The target is the N-terminal domain of an ATP synthase F1 delta/epsilon subunit from the Microgenomates group. Its binding site is mostly beta strand, edged by loops, and mixes hydrophobic with charged side chains. All structures and effects on binding here are computed, not measured.

Target: MISTLHVNIKAKDRIIYEGDVTAVTSFNDIGLFDILPLHENFISIVKNKVILHKNDAQREFKIEAGVLKVRDNKVNIYIGH

Starting antibody Fv: VH: EVKLLESGGGLVKPGGSLKLSCTASGISISNYVLSWVRQIPEKRLEWVASIYDKGNSYYPDSVAGRFTISRDNVRNILYLQMSSLRSEDTALYYCARGLLLGYWGQGTLVTVSS VL: DIVMTQAAFSNPVTLGTSASISCRSTKSNSKGEFSPPVYWYLQKPGQSPQLLIYQNSNRFSGVPNRFSSSGSGTDFTLRISRVEAEDVGVYYCAQNSIRSSTFGGGTKLEIK

In silico complex, binder last:
């Protein structure tokens, strides 16, 4: 499956990243997790990193803490700083 | 805490078939990419299949058309159906979870020999 | 068509000294914000592989800070400071994508 997700990473006053990606990986208290296209509705704390995947390539965003929300094939990530 | 346990390995003649299982505990496999990676004894690791939760499966040319990966999210089990087996398929077969391949099982040995 | 190249053996090391393991990838095409990173795995004797480093330089949970990784483009290095007996094993570099994973041939670390 090579569908895409629309991702927004937002801080209090600014957009850190907006775009379409193939998957998102991040970390919560249980460990690492992935968000793939057509993921069910989901809310989680995120910490450490947010990793965006585009096929063979990846980009990371270092974070302290945030909230990730998945709805309607969109991933919204709200970070504190 | 996450535990993956492979089973179903054994001895089989060339041309034969085997079905491997990987049972997950400690977390659901739903929403994760699951993979099979094999290791020829004392040699390199070779990726052999991946399956997305609601999507396609992918294989390298070396096994395409002969191996089929499948999953049962309700029972929390990953499968690898192998057919038309060759001696070069002899290996220890691991299951792994996630895009980072962060969690691995213990492996199940498949031996293809006359 | 990715090839990950590693030497099969490191020189045996004395406990407490440093070791370096090199990896080269044939994939060199990422010039934008997204790039194909390198992952490192350790397989200790008799065990399954375990993830050490993801995204070039990030240590996975539980990995000691004496493990570090550097590099970009096509050349990558895993460094182990103050090698301990538990560090013996085979170290694999890898590049993972949505559709495939490619591993290097592995580099065996031995203690003198």
């Amino acid at each position: 499956m090579i569908s895409t997700l629309h991702v927004n990473i937002k801080a209090k006053d600014r957009i850190i990243y907006e775009g379409d990606v193939t998957a998102v990986t991040s970390f919560n208290d249980i460990g690492l997790f992935d968000i793939l296209p057509l993921h069910e509705n989901f809310i989680s704390i995120v910490k450490n990193k947010v990793i965006l995947h585009k096929n063979d390539a990846q980009r990371e965003f270092k974070i302290e803490a945030g909230v990730l929300k998945v709805r309607d094939n969109k991933v919204n990530i709200y970070i504190g700083h | 805490e996450v535990k993956l346990l492979e089973s179903g390995g054994g001895l089989v003649k060339p041309g034969g078939s085997l079905k491997l299982s990987c049972t997950a505990s400690g977390i659901s496999i739903s929403n994760y990419v699951l993979s099979w990676v094999r290791q020829i004894p004392e040699k390199r690791l070779e990726w052999v299949a991946s399956i997305y939760d609601k999507g396609n499966s992918y294989y390298p040319d070396s096994v395409a058309g002969r191996f089929t990966i499948s999953r049962d999210n309700v029972r929390n089990i990953l499968y690898l159906q192998m057919s038309s087996l060759r001696s070069e398929d002899t290996a220890l077969y691991y299951c792994a979870r996630g895009l980072l391949l962060g969690y691995w099982g213990q492996g199940t040995l498949v031996t293809v020999s006359s | 068509d990715i090839v990950m190249t590693q030497a099969a053996f490191s020189n045996p090391v004395t406990l407490g000294t440093s070791a370096s393991i090199s990896c080269r990838s044939t994939k060199s095409n990422s010039k934008g914000e997204f790039s194909p990173p390198v992952y490192w795995y350790l397989q200790k004797p008799g065990q399954s592989p375990q993830l050490l480093i993801y995204q070039n330089s990030n240590r996975f949970s539980g990995v000691p800070n004496r493990f570090s990784s550097s590099g970009s483009g096509t050349d990558f290095t895993l460094r182990i400071s103050r090698v301990e007996a538990e560090d013996v094993g085979v170290y694999y570099c890898a590049q993972n994508s949505i559709r495939s994973s490619t591993f290097g041939g592995g580099t065996k670390l031995e203690i003198k």

Numbering is sequential along each chain. Antibody residues are marked HC (heavy chain) or LC (light chain), and unmarked residues are the target's. Each step is made on, and compared with, the best design so far.

What does LC N58→R do in CDR-L2?

Prediction: The design ranks worse. The asparagine hydrogen-bonds to both K49 and E60, whereas the arginine variant has no reliable pose. A long, positive side chain may fit poorly beside K49.

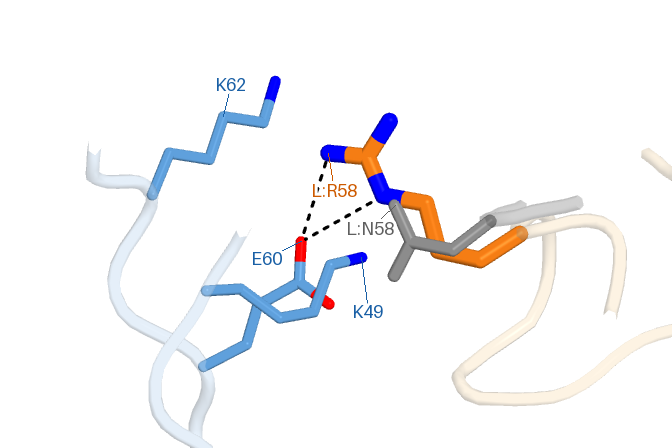
LC N58→R near K49, E60 and K62, with the old side chain gray, the new one orange and target residues blue. Throughout, dashed lines are the polar contacts of just the one model drawn; the text goes by what most predictions agree on, which may be fewer bonds.

How does HC Y52→F/G55→S with LC S30→M fare?

Prediction: The set is tolerated, with no clear change, and is not kept. In CDR-H2, the phenylalanine retains the tyrosine's contact with L36 and adds I2, T22 and P37, while the other new residues make no lasting contact. LC E33 loses its salt bridge to R59, which may offset the added packing.

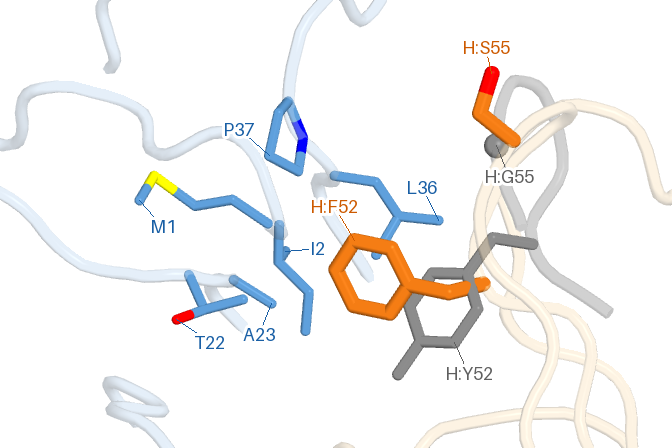
HC Y52→F/G55→S near I2, T22, L36 and P37.

What follows from HC L100→R in CDR-H3?

Prediction: The predicted effect is negative. The leucine rests against L32, and with arginine the complex cannot be placed confidently. A charge probably suits this hydrophobic contact poorly.

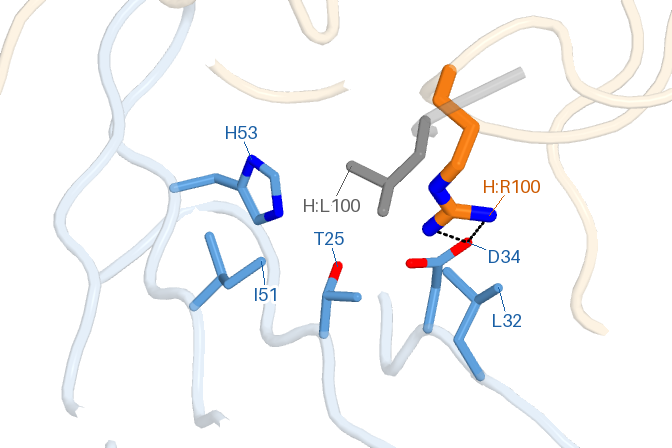
HC L100→R near T25, L32 and D34.

What about LC I98→V in CDR-L3?

Prediction: Predicted affinity rises, making this the best design so far. Valine, one carbon smaller, keeps the packing on T22 and N55 and the backbone hydrogen bond to N55, but here gives up I2 and H53. It may fit more easily, though the contacts alone do not explain the gain.

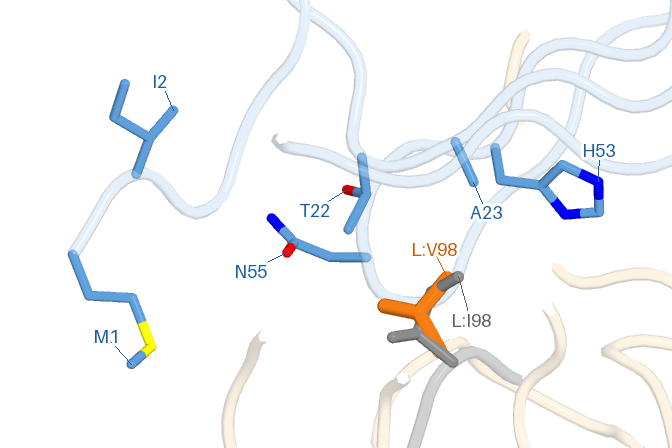
LC I98→V near I2, T22, H53 and N55.

How does nearby LC N96→L compare?

Prediction: The design ranks about the same, so the mutation is set aside. The asparagine only grazes Q58. The leucine hydrogen-bonds to it through its own backbone, which needs no particular side chain.

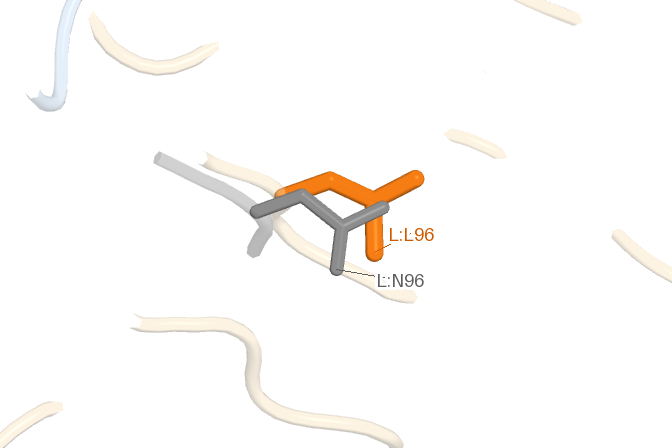
LC N96→L, with no target residue close enough to draw.

What happens with LC P36→H in CDR-L1?

Prediction: Predicted affinity is far higher, and the mutation is carried forward. Proline hardly reaches D56 and A57, while histidine packs against both. Other contacts shift, with HC L100 gaining T25 and LC N58 losing its packing on K49. The larger ring probably fills open space, and removing proline may also let the loop settle.

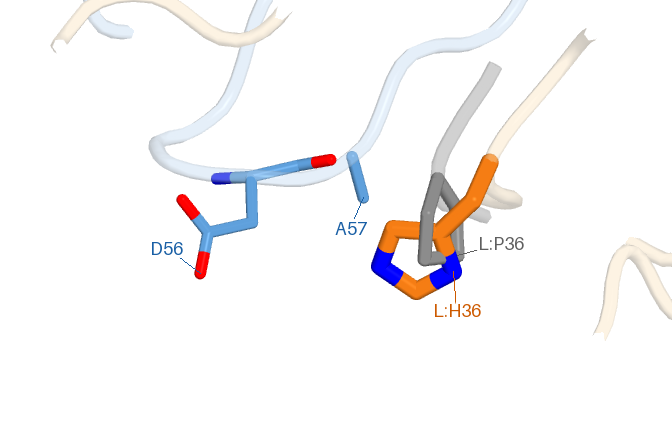
LC P36→H beside D56 and A57.

What is the effect of LC Y39→S?

Prediction: Predicted affinity falls. The tyrosine lies against Q58 and hydrogen-bonds to it. Serine also has a hydroxyl but seems too short to deliver it, and makes no stable target contact.

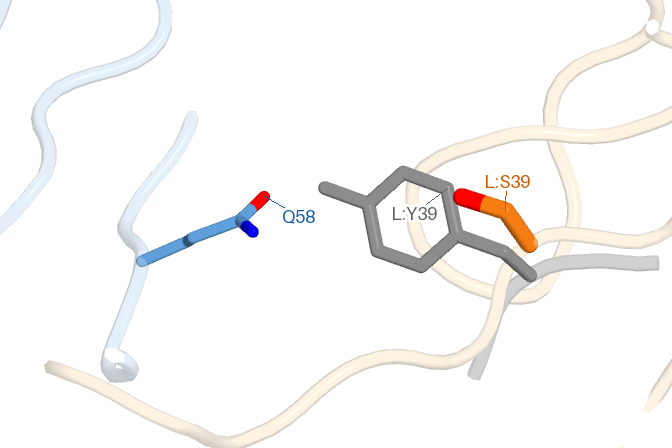
LC Y39→S near Q58.

Where does HC N31→Y/Y32→V/L99→D lead?

Prediction: The design ranks far worse. In CDR-H1, the new tyrosine adds contacts with D34, E40 and F42, and the valine still touches F33. The aspartate hydrogen-bonds to T25 and H53, but puts a negative charge near D34, where the leucine packed and made a backbone hydrogen bond. Repulsion is a plausible cause, though this step cannot separate the mutations.

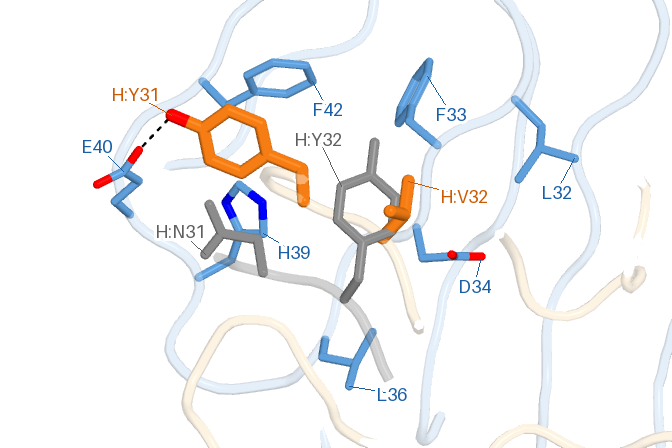
HC N31→Y/Y32→V near F33, D34, H39, E40 and F42.

What comes of HC N56→E/Y58→F with LC N96→L?

Prediction: The predicted effect is strongly positive, and all three mutations enter the best design so far. Neither new CDR-H2 residue holds a target contact, so the old tyrosine's packing on I2 is gone, and LC L96 keeps an existing backbone bond to Q58. The gains lie elsewhere: HC Y103 hydrogen-bonds to the backbone of L32, LC Q55 bonds to Q58, and LC Y54 packs on K49. The effect may therefore be indirect. LC N96→L alone was neutral in an earlier design, and no single mutation can be credited.

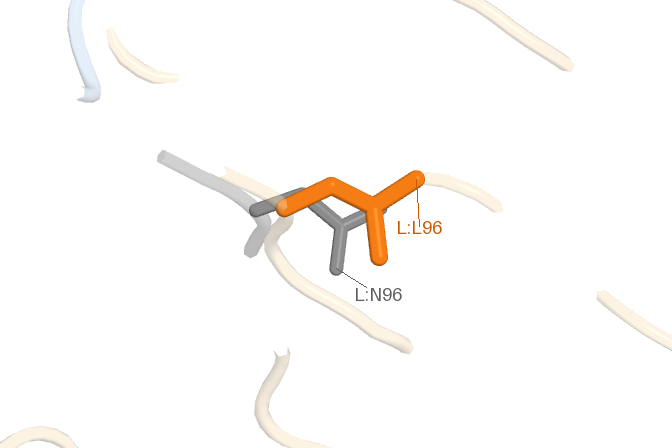
LC N96→L, with no target residue within drawing range.

How does HC L99→N with LC E33→Y/S35→N turn out?

Prediction: The set is predicted to be very damaging, and no dependable pose emerges. The original residues supply packing on D34 and H53, a salt bridge to R59 and a backbone bond to Q58, respectively. Any of these could be disturbed.

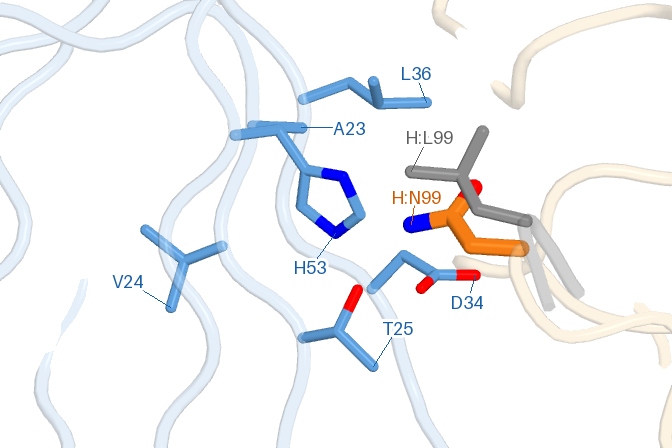
HC L99→N overlaid on the earlier design's pose, near T25, D34 and H53.

What does LC S35→T/Y39→W/V98→T bring?

Prediction: Predicted affinity is much lower. LC T35 preserves the backbone bond to Q58, and LC T98 trades packing on T22 for an extra hydrogen bond to N55. Tryptophan still contacts Q58 but loses the tyrosine's hydrogen bond, and LC Q55 loses its bond to Q58 too. Weaker bonding around Q58 would fit the serine result at LC 39, although the other mutations may contribute.

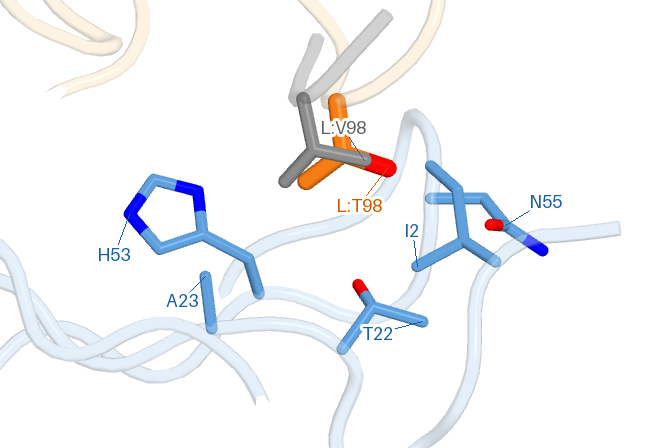
LC V98→T near T22, H53 and N55.

What happens under HC L100→A with LC E33→P/H36→P?

Prediction: The design ranks far worse, and its pose is uncertain. The mutations shorten the side chain covering T25 and L32, remove the charge paired with R59, and undo the histidine against D56 and A57. The harm may well be shared.

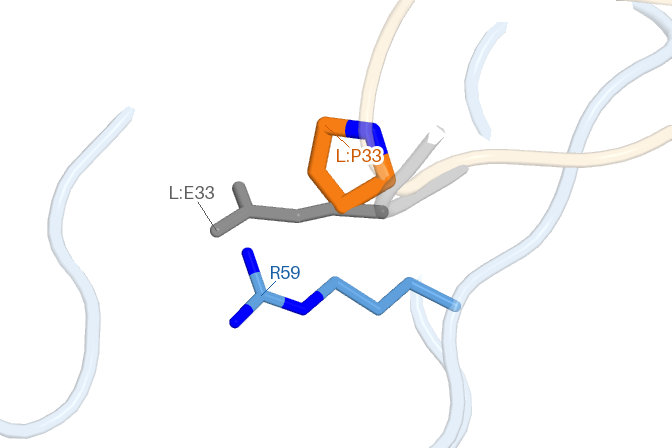
LC E33→P near R59.

What does LC E33→Y do alone?

Prediction: Predicted affinity falls steeply. Tyrosine still lies against R59 but cannot form glutamate's salt bridge, suggesting that contact without charge is insufficient.

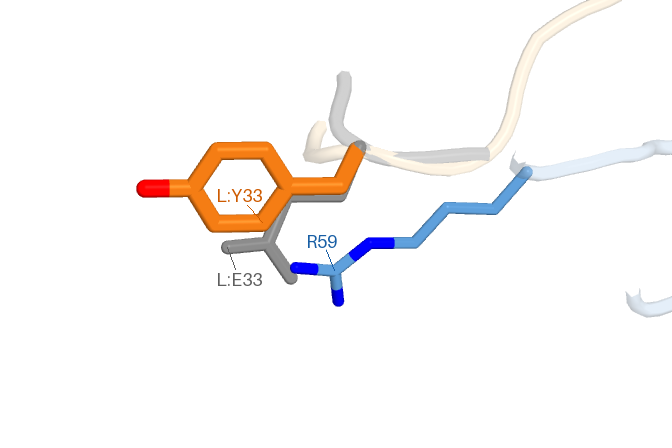
LC E33→Y beside R59.

And LC E33→P alone?

Prediction: The predicted effect is strongly negative. Proline likewise touches R59 without a salt bridge. Since two very different replacements share this loss, the charge pair probably matters in this design, even though an earlier variant lost it without ranking worse.

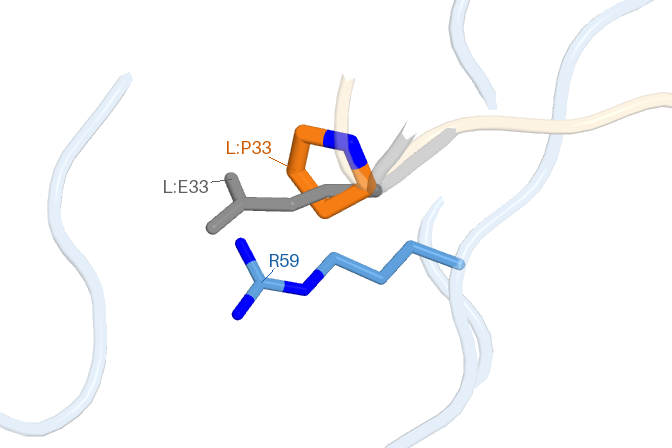
LC E33→P beside R59.

How does the neighboring LC F34→T fare?

Prediction: It ranks far worse. The phenylalanine nestles among Y17, L52, K54, A57, Q58 and R59, while the threonine variant yields no trustworthy pose. A small, polar side chain probably cannot fill this pocket.

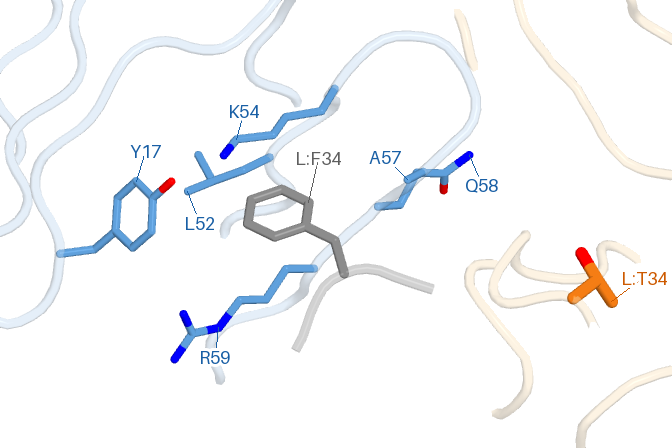
LC F34→T overlaid on the earlier design's pose, among Y17, L52, K54, A57, Q58 and R59.

What about LC F34→E?

Prediction: Predicted affinity is far lower. Glutamate forms a salt bridge with K54 and still touches A57, but loses the ring's packing on Y17, L52, Q58 and R59. The new charge pair apparently cannot replace broad hydrophobic contact.

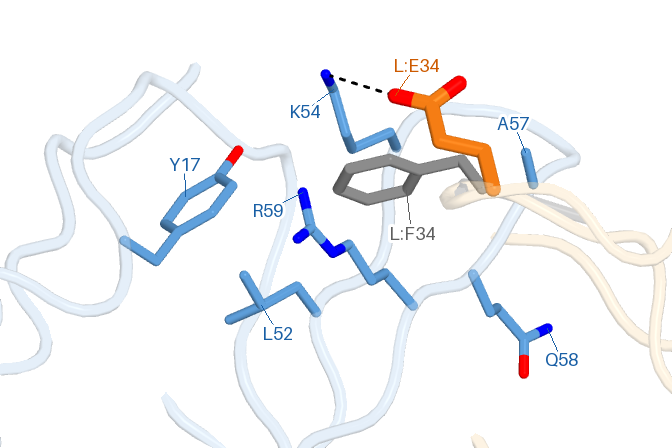
LC F34→E among Y17, L52, K54, A57, Q58 and R59.

What results from HC L99→I/G102→S with LC H36→N?

Prediction: The combination is predicted to be highly damaging. Isoleucine keeps the leucine's contacts, and the serine, like the glycine, only brushes L32. Asparagine hydrogen-bonds to the backbone of D56 but lacks histidine's packing on D56 and A57. Hydrogen bonds from HC N31 to E40 and HC Y103 to L32 also disappear. Lost packing at LC 36 would agree with the proline comparison, but is not isolated here.

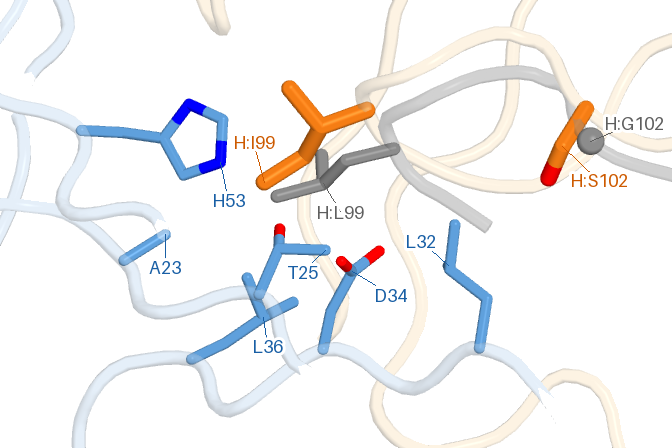
HC L99→I/G102→S near L32, D34 and H53.

What is the effect of HC N31→T?

Prediction: The mutation is tolerated, with the ranking essentially unchanged, and is not adopted. Threonine keeps the packing on H39 and E40 without asparagine's hydrogen bond to E40, so that bond seems dispensable.

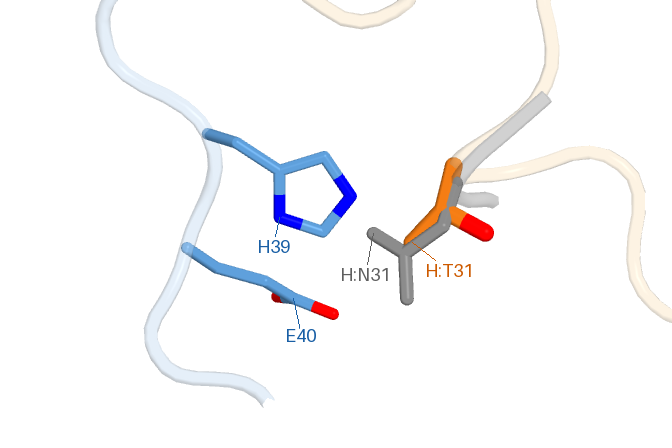
HC N31→T beside H39 and E40.

The best design overall carries HC N56→E/Y58→F and LC P36→H/N96→L/I98→V. It ranks far better than the start, and its interface is predicted with confidence.

Final design: VH: EVKLLESGGGLVKPGGSLKLSCTASGISISNYVLSWVRQIPEKRLEWVASIYDKGESFYPDSVAGRFTISRDNVRNILYLQMSSLRSEDTALYYCARGLLLGYWGQGTLVTVSS VL: DIVMTQAAFSNPVTLGTSASISCRSTKSNSKGEFSHPVYWYLQKPGQSPQLLIYQNSNRFSGVPNRFSSSGSGTDFTLRISRVEAEDVGVYYCAQLSVRSSTFGGGTKLEIK

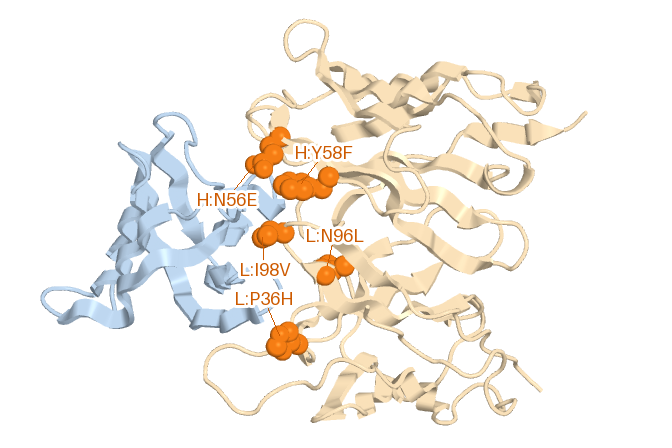
The final complex, with the target pale blue, the antibody pale orange and side chains that differ from the start as orange spheres.

The predictions favor a close fit of the light chain around target residues K54 to E60. CDR-L1 carries much of it, with an aromatic ring at LC F34 in the pocket by Y17 and L52, a negative charge at LC E33 facing R59, histidine at LC 36 against D56 and A57, and tyrosine at LC 39 bonding to Q58. They also prefer a compact hydrophobic residue at LC 98 and a neutral polar one at LC 58, between K49 and E60. On the heavy chain, they support keeping the leucines at HC 99 and 100 against D34, H53, T25 and L32, though HC 99 was only changed alongside other positions.

The changes predicted to be best avoided are arginine at HC 100 or LC 58, shortening LC Y39, removing the charge of LC E33, trading the ring of LC F34 for a polar group and, less certainly, placing an acid beside D34.